Shaping a minibinder against a hemerythrin-like domain

A phenylalanine on one of the target's helices is the most distinctive residue of this site. Aliphatic side chains lie beside it, and a pair of arginines near the start of the chain adds positive charge. The target is a hemerythrin-like domain-containing protein from Hyphomicrobiales, possibly one domain of it, and the binder is a helical miniprotein of 64 residues. All structures and binding effects described here are inferred by computation, not observed in experiments.

Target sequence: MVARAHERKLRLCDALEAIADDLPSRVDPLLCLDVASSLLPMLRASHHFEEEIVFPAFAQTEQRERIVARLRAEHLEDECLAEDLSEALLAHGHGGPIANPEAFGYMLRAFFEALRRHIAFERDHLLPALTDGAG

Starting binder: SEEIIREAKEMLKDFDYDENMEDMIQFFRDNLLDVSDELIREAADQNPEYLIVLVRRALRERAQ

The binder meets the target mainly through its third and fourth helices. Its Glu42, Ala43, Gln46 and Tyr50 surround that phenylalanine, the target's Phe49, while its Asp45 forms salt bridges with the target's Arg4 and Arg8. Each trial modifies the working design, the best found so far, and is compared with it.

The first trial puts leucine in place of Tyr50 and phenylalanine in place of Val53, both in the binder's fourth helix, and predicted affinity slips. Leu50 keeps the target's Phe49 and Val54 but trades Leu127 for Ile53 and Leu130, while Phe53 adds a contact with the target's Ala57. The binder also settles in a different pose, suggesting that the redistributed bulk does not suit the original fit.

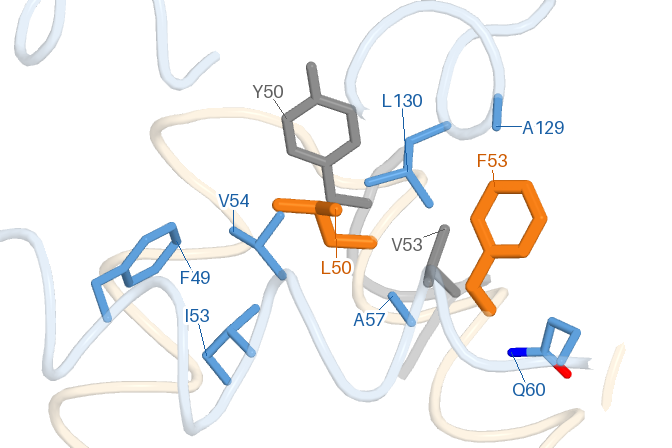
Leucine for Tyr50 and phenylalanine for Val53 near the target's Phe49, Val54 and Leu130, with the old binder laid onto the new pose, old side chains gray, new ones orange and target residues blue. Each close-up shows one of several predicted models, with close polar atoms joined by dashes; the text counts only contacts that most of the models share.

With isoleucine in place of Asn47 and tyrosine in place of Glu49, the variant is predicted to bind far worse than the working design. The loop residue Asn47 originally rests on the target's Ala3, and Glu49, in the fourth helix, on the target's Met1 and Leu127. The variant has no reliable pose. Asparagine often supports turns that isoleucine fits poorly, but either replacement could be responsible.

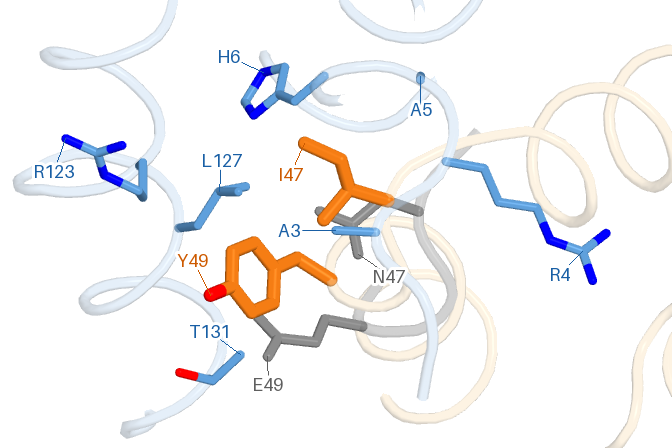
Isoleucine for Asn47 and tyrosine for Glu49, with the target's Ala3, Arg4 and Leu127.

A variant with alanine in place of Tyr17 and histidine in place of Asn47 loses on computed affinity. Shortening Tyr17, in the second helix, nearly removes its packing against the target's Arg4. His47 retains the target's Ala3 and reaches Leu127, which the binder's Glu49 no longer touches, and the binder's Arg56 picks up the target's Gly133. The missing ring is a plausible cost, though it is not tested alone.

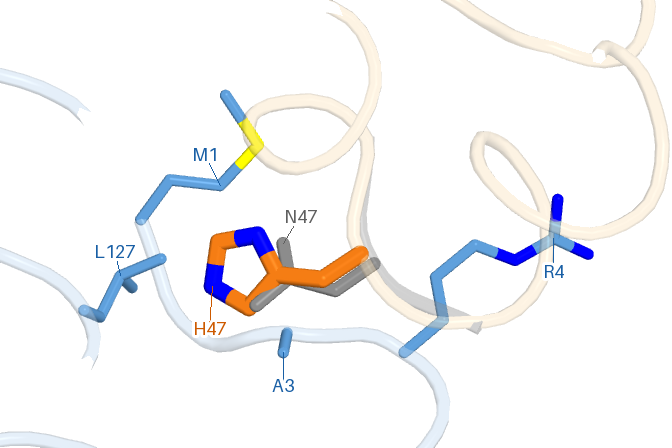
Histidine for Asn47, with the target's Met1, Ala3, Arg4 and Leu127.

Where glutamine stands in place of Lys9, in the first helix, predicted affinity is essentially preserved. Both side chains hydrogen-bond to the backbone of the target's Thr131, so the positive charge seems unnecessary. A new hydrogen bond from the binder's Tyr50 to the target's Glu50 brings no evident benefit, and Lys9 stays.

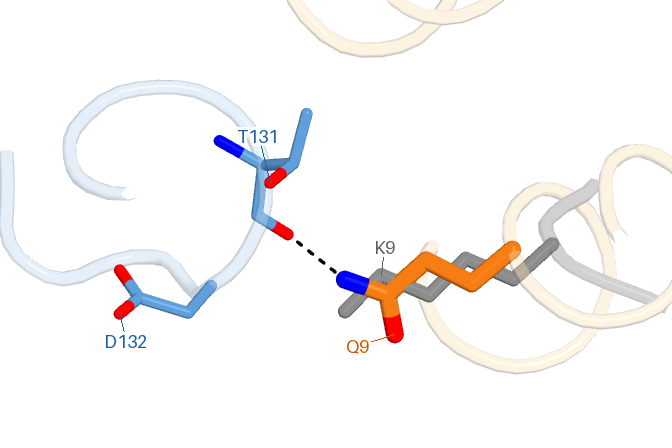
Glutamine for Lys9, beside the target's Thr131 and Asp132.

With leucine in place of Ala8, also in the first helix, the binder is expected to bind better. Neither residue touches the target consistently, so contacts do not explain the gain; leucine may improve the binder's own packing. This variant becomes the working design.

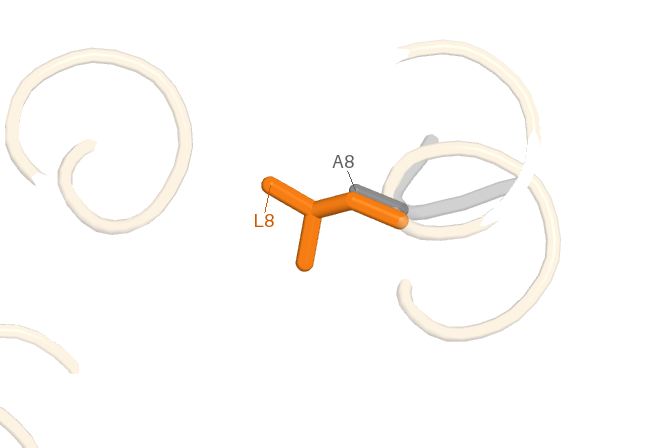
Leucine for Ala8, with no target residue close enough to be drawn.

Against this new working design, a variant with glutamate in place of Gln46 and leucine in place of Glu49 wins on predicted affinity. Glu46, in the third helix, keeps the glutamine's backbone hydrogen bonds to the target's Arg4 and Ala5, its packing on Ala5, Ser46 and Phe49, and its hydrogen bond to Ser46. Its charge adds a salt bridge to the target's Arg8. Leu49 offers a nonpolar surface to the target's Leu127 and Thr131 and also reaches Met1. Nearby, the binder's Tyr50 and Val53 gain the target's Leu130 and Ala57, respectively, while its Leu39 leaves the target's Ile53. Both replacements make chemical sense and are carried forward, their separate shares unknown.

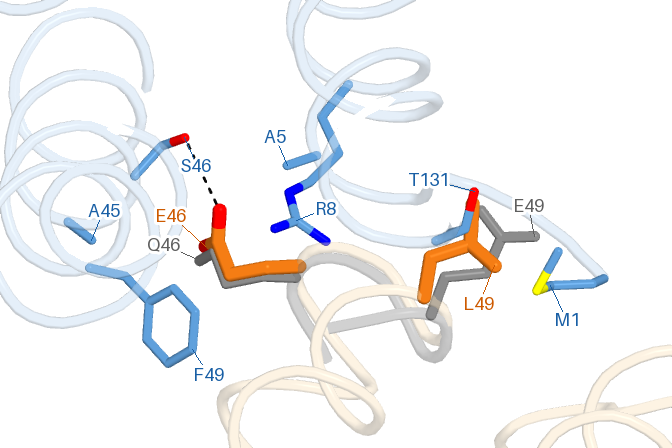
Glutamate for Gln46 and leucine for Glu49, with the target's Met1, Arg8, Ser46, Phe49 and Thr131.

The next trial places alanine in place of both Glu2 and Glu38, and lysine in place of Arg60, and modelled affinity holds about level. These positions, in the first, third and fourth helices, make no lasting target contact before or after. None of the replacements is kept.

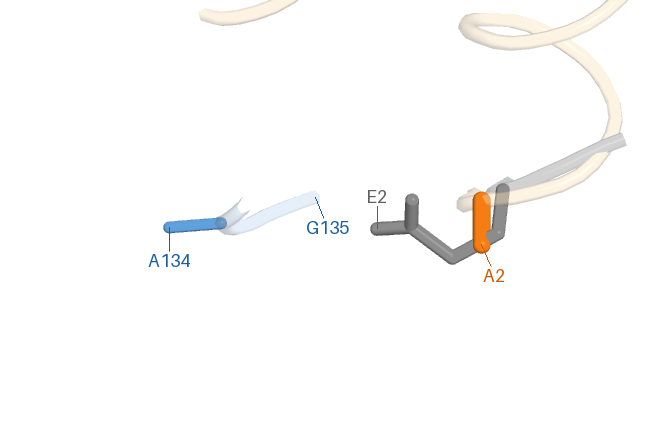
Alanine for Glu2, with the target's Ala134 and Gly135.

With tyrosine in place of Glu42, leucine in place of Tyr50 and phenylalanine in place of Val53, predicted binding is far worse. Glu42 and Tyr50 both pack on the target's Phe49 in the working design, and Val53 lies on its Ala57 and Leu130. No dependable pose emerges afterwards. The replacements at 50 and 53 already fared poorly together, so the loss cannot be assigned to Tyr42.

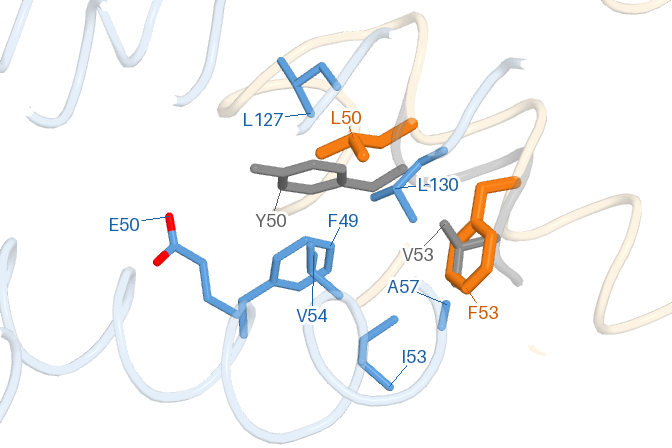
Leucine for Tyr50 and phenylalanine for Val53, with the target's Phe49, Val54, Ala57 and Leu130.

A variant with isoleucine in place of Leu12, aspartate in place of Glu46 and tyrosine in place of Arg56 loses heavily on computed affinity. Asp46 keeps the backbone hydrogen bonds but loses the target's Arg8, Ser46 and Phe49, and its charge sits near the target's Glu50. This suggests that the acid needs glutamate's reach. However, Ile12 in the first helix also loses the target's Met1, and Tyr56 in the fourth exchanges a hydrogen bond to the target's Leu130 backbone for packing on Ala134.

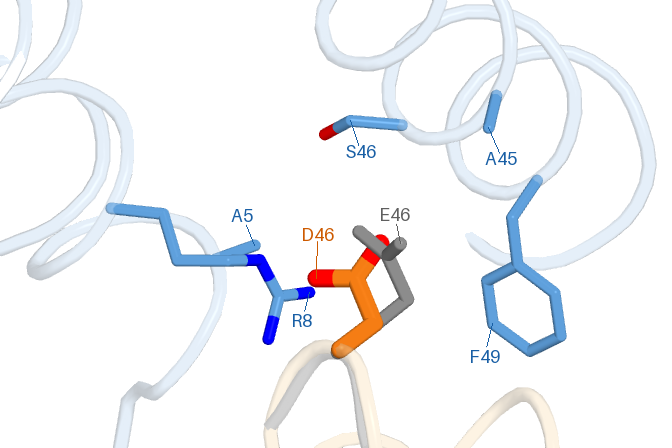
Aspartate for Glu46, with the target's Ala5, Arg8, Ser46 and Phe49.

Where glutamate is put in place of both Phe15 and Asp45, and proline in place of Arg56, predicted affinity falls steeply. The loop residue at 15 loses a faint contact with the target's Met1. Glu45, in the third helix, bridges to the target's Arg8 but no longer to Arg4, and neighbouring Glu46 loses both its salt bridge and its backbone bond to Arg4. The longer acid may disrupt this network, although Pro56, which leaves the target and could distort its helix, may also contribute.

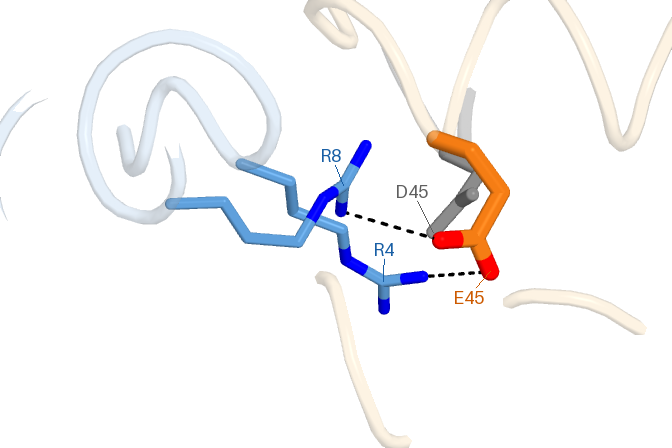
Glutamate for Asp45, with the target's Arg4 and Arg8.

With alanine in place of Glu2 and lysine in place of Arg60, this time leaving Glu38 alone, the variant is expected to bind about as well as the working design. Again neither position holds a steady contact with the target, and the original residues remain.

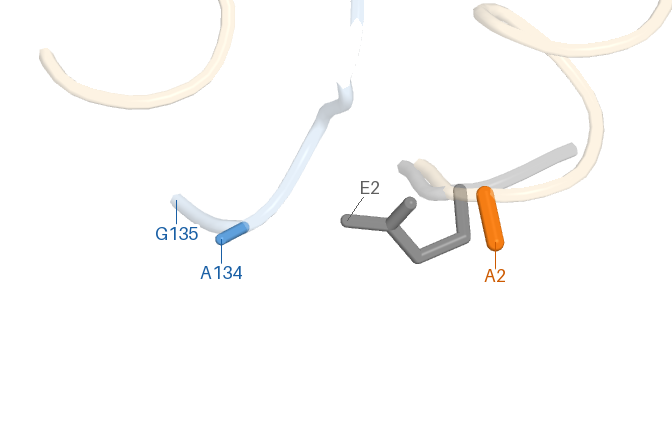
Alanine for Glu2, near the target's Ala134 and Gly135.

A variant with only isoleucine in place of Ala43, in the third helix, loses by a wide margin on predicted affinity. Isoleucine still touches the target's Phe49, but the binder's Tyr50 no longer does, and the binder's Glu46 comes near the like-charged Glu50 of the target. The branched side chain probably overfills a tight space and unsettles its neighbours.

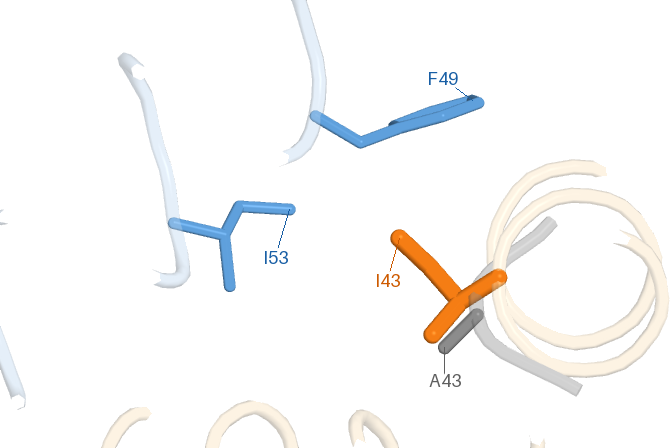
Isoleucine for Ala43, with the target's Phe49 and Ile53.

With histidine in place of Leu39, aspartate in place of Glu46 and lysine in place of Tyr50, computed affinity drops sharply. Leu39, in the third helix, only grazes the target's Phe49, whereas Glu46 and Tyr50 are central to the interface. The variant cannot be placed with confidence. Shortening the acid and bringing a charge to the target's nonpolar Val54 and Leu130 are both plausible causes.

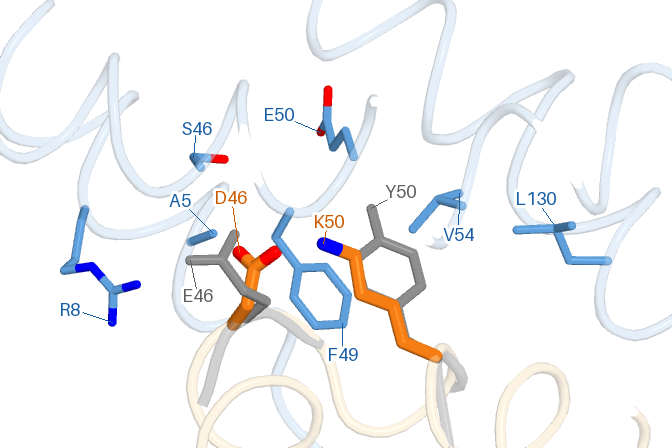
Aspartate for Glu46 and lysine for Tyr50, laid onto the earlier design's pose, with the target's Arg8, Phe49, Val54 and Leu130.

Arginine in place of Leu12, together with leucine in place of Ala43, gives far worse predicted binding. The original residues lie against the target's Met1 and Phe49, respectively, and the variant finds no convincing pose. The result agrees with crowding at position 43, though the new charge at 12 may matter too.

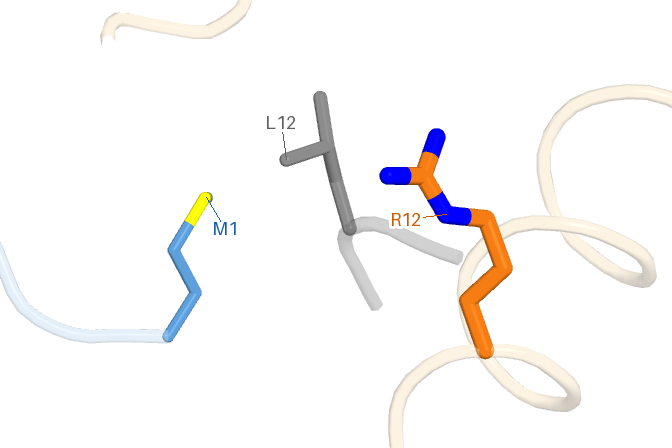
Arginine for Leu12, laid onto the earlier design's pose, with the target's Met1.

A variant with glutamine in place of Arg6 and isoleucine in place of Val53 roughly ties on modelled affinity. Position 6, in the first helix, stays clear of the target. Ile53 keeps the target's Ala57 and Leu130 and adds Val54, but the binder's Leu49 loses Leu127 and its Tyr50 loses Leu130. The changes may offset one another, and neither is adopted.

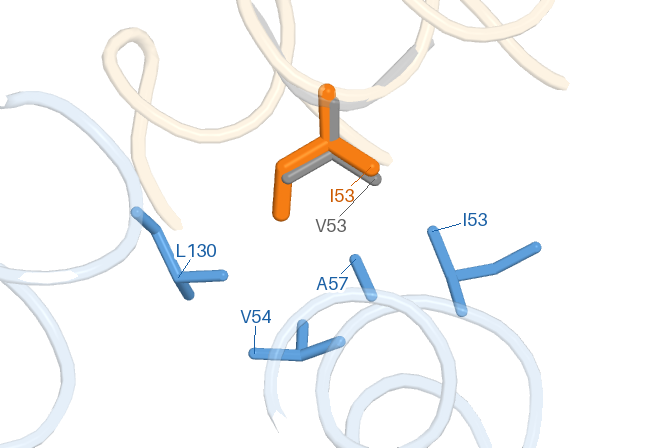
Isoleucine for Val53, with the target's Ile53, Val54, Ala57 and Leu130.

Where the binder takes threonine in place of Asp14, glycine in place of Leu32 and glutamate in place of Arg56, predicted affinity climbs. Positions 14, in the first helix, and 32, in a loop, make no steady target contact in either form. Glu56 gives up the hydrogen bond to the target's Leu130 backbone and only brushes Gly133, while the binder's Tyr50 shifts from the target's Leu127 toward Glu50. These contacts do not explain the gain, though they suggest that the arginine's bond is dispensable. All three replacements enter the working design.

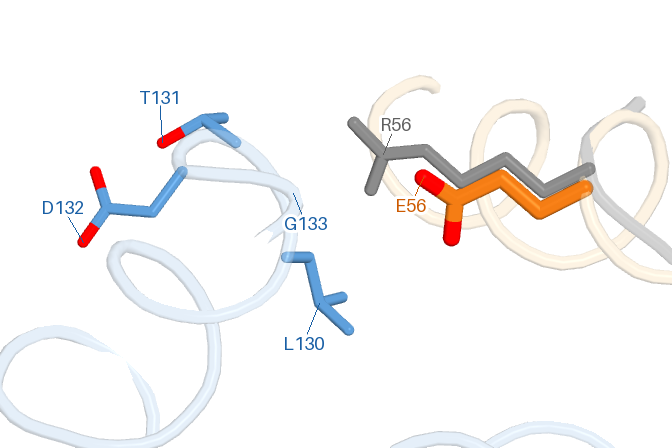
Glutamate for Arg56, with the target's Leu130, Thr131, Asp132 and Gly133.

With serine in place of Ala43 and tryptophan in place of Leu49, the variant is predicted to bind worse. Ser43 still meets the target's Phe49, and Trp49 reaches the same Met1, Leu127 and Thr131 as leucine. The binder's Glu46, however, loses its salt bridge to the target's Arg8 and approaches Glu50. Either the added polarity or the added bulk could be disturbing the fit.

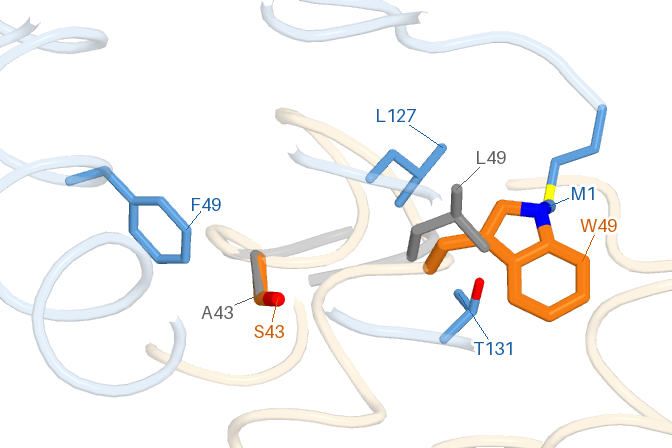
Serine for Ala43 and tryptophan for Leu49, with the target's Met1, Phe49, Leu127 and Thr131.

Glutamine in place of Lys13, in the first helix, about ties with the working design on expected affinity. Either side chain makes only glancing contact with the target's Met1, so its charge seems to matter little. Lys13 is retained.

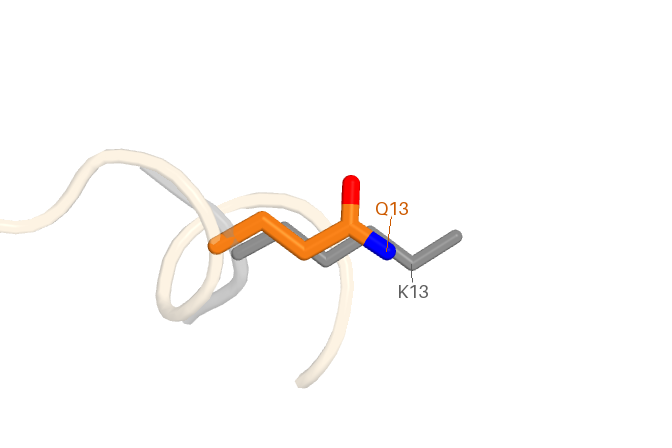
Glutamine for Lys13, with no target residue close enough to be drawn.

Where phenylalanine stands in place of Tyr50, predicted affinity is largely unchanged. The ring still packs on the target's Phe49, Glu50, Val54 and Leu130, while the hydroxyl's hydrogen bond to Glu50 disappears, as does a contact between the binder's Pro48 and the target's Val2. The ring therefore appears to matter more than the hydroxyl. Tyr50 stays.

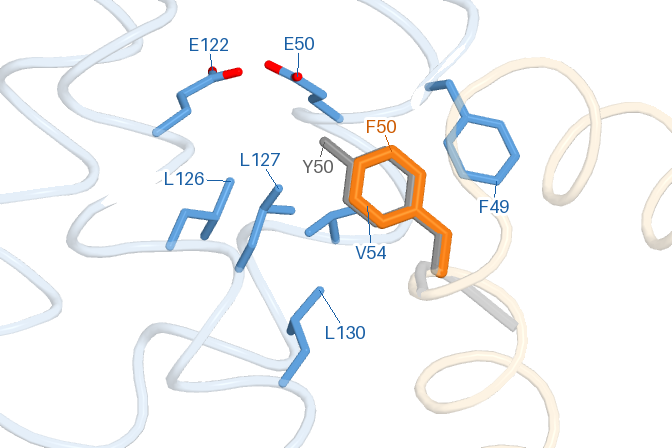
Phenylalanine for Tyr50, with the target's Phe49, Glu50, Val54 and Leu130.

The best design overall carries Leu8, Thr14, Gly32, Glu46, Leu49 and Glu56. It is predicted to bind far better than the starting binder, with a confidently modelled interface.

Final binder: SEEIIRELKEMLKTFDYDENMEDMIQFFRDNGLDVSDELIREAADENPLYLIVLVERALRERAQ

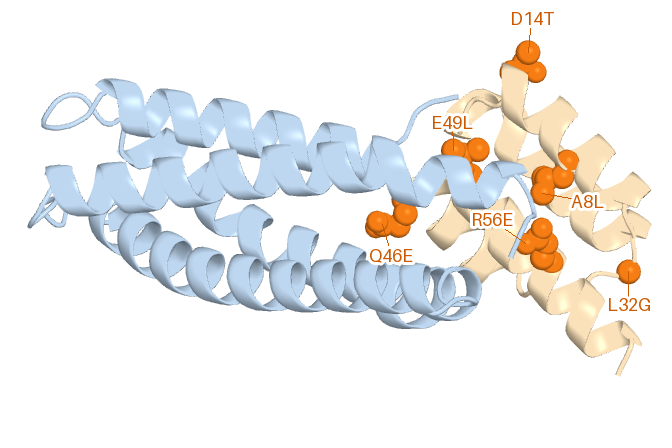
The whole final complex, with the target pale blue, the binder pale orange and side chains that differ from the start as orange spheres.

The predictions favor a binder that pairs acidic side chains with the target's arginines and fits closely around its Phe49. Aspartate at binder position 45 engages Arg4 and Arg8, while glutamate at 46 reaches Arg8, Ser46 and Phe49. Position 43 is best kept as alanine, and position 50 as an aromatic residue, tyrosine or phenylalanine, over the target's Phe49, Val54 and Leu130. Leucine at 49 and valine or isoleucine at 53 extend this nonpolar face. Toward the edge, the favored designs keep Tyr17, Asn47 and a hydrogen-bond donor at 9, and leucine at 8 helps without a steady target contact.

The clearest thing to avoid is bulk at position 43. The predictions also disfavor exchanging the acid lengths at 45 or 46, replacing the ring at 50 with leucine or lysine, large aromatics at 49 or 53, and proline at 56, although these appear only alongside other replacements. Changes that leave the binder's Glu46 close to the target's Glu50 consistently accompany weaker predicted binding.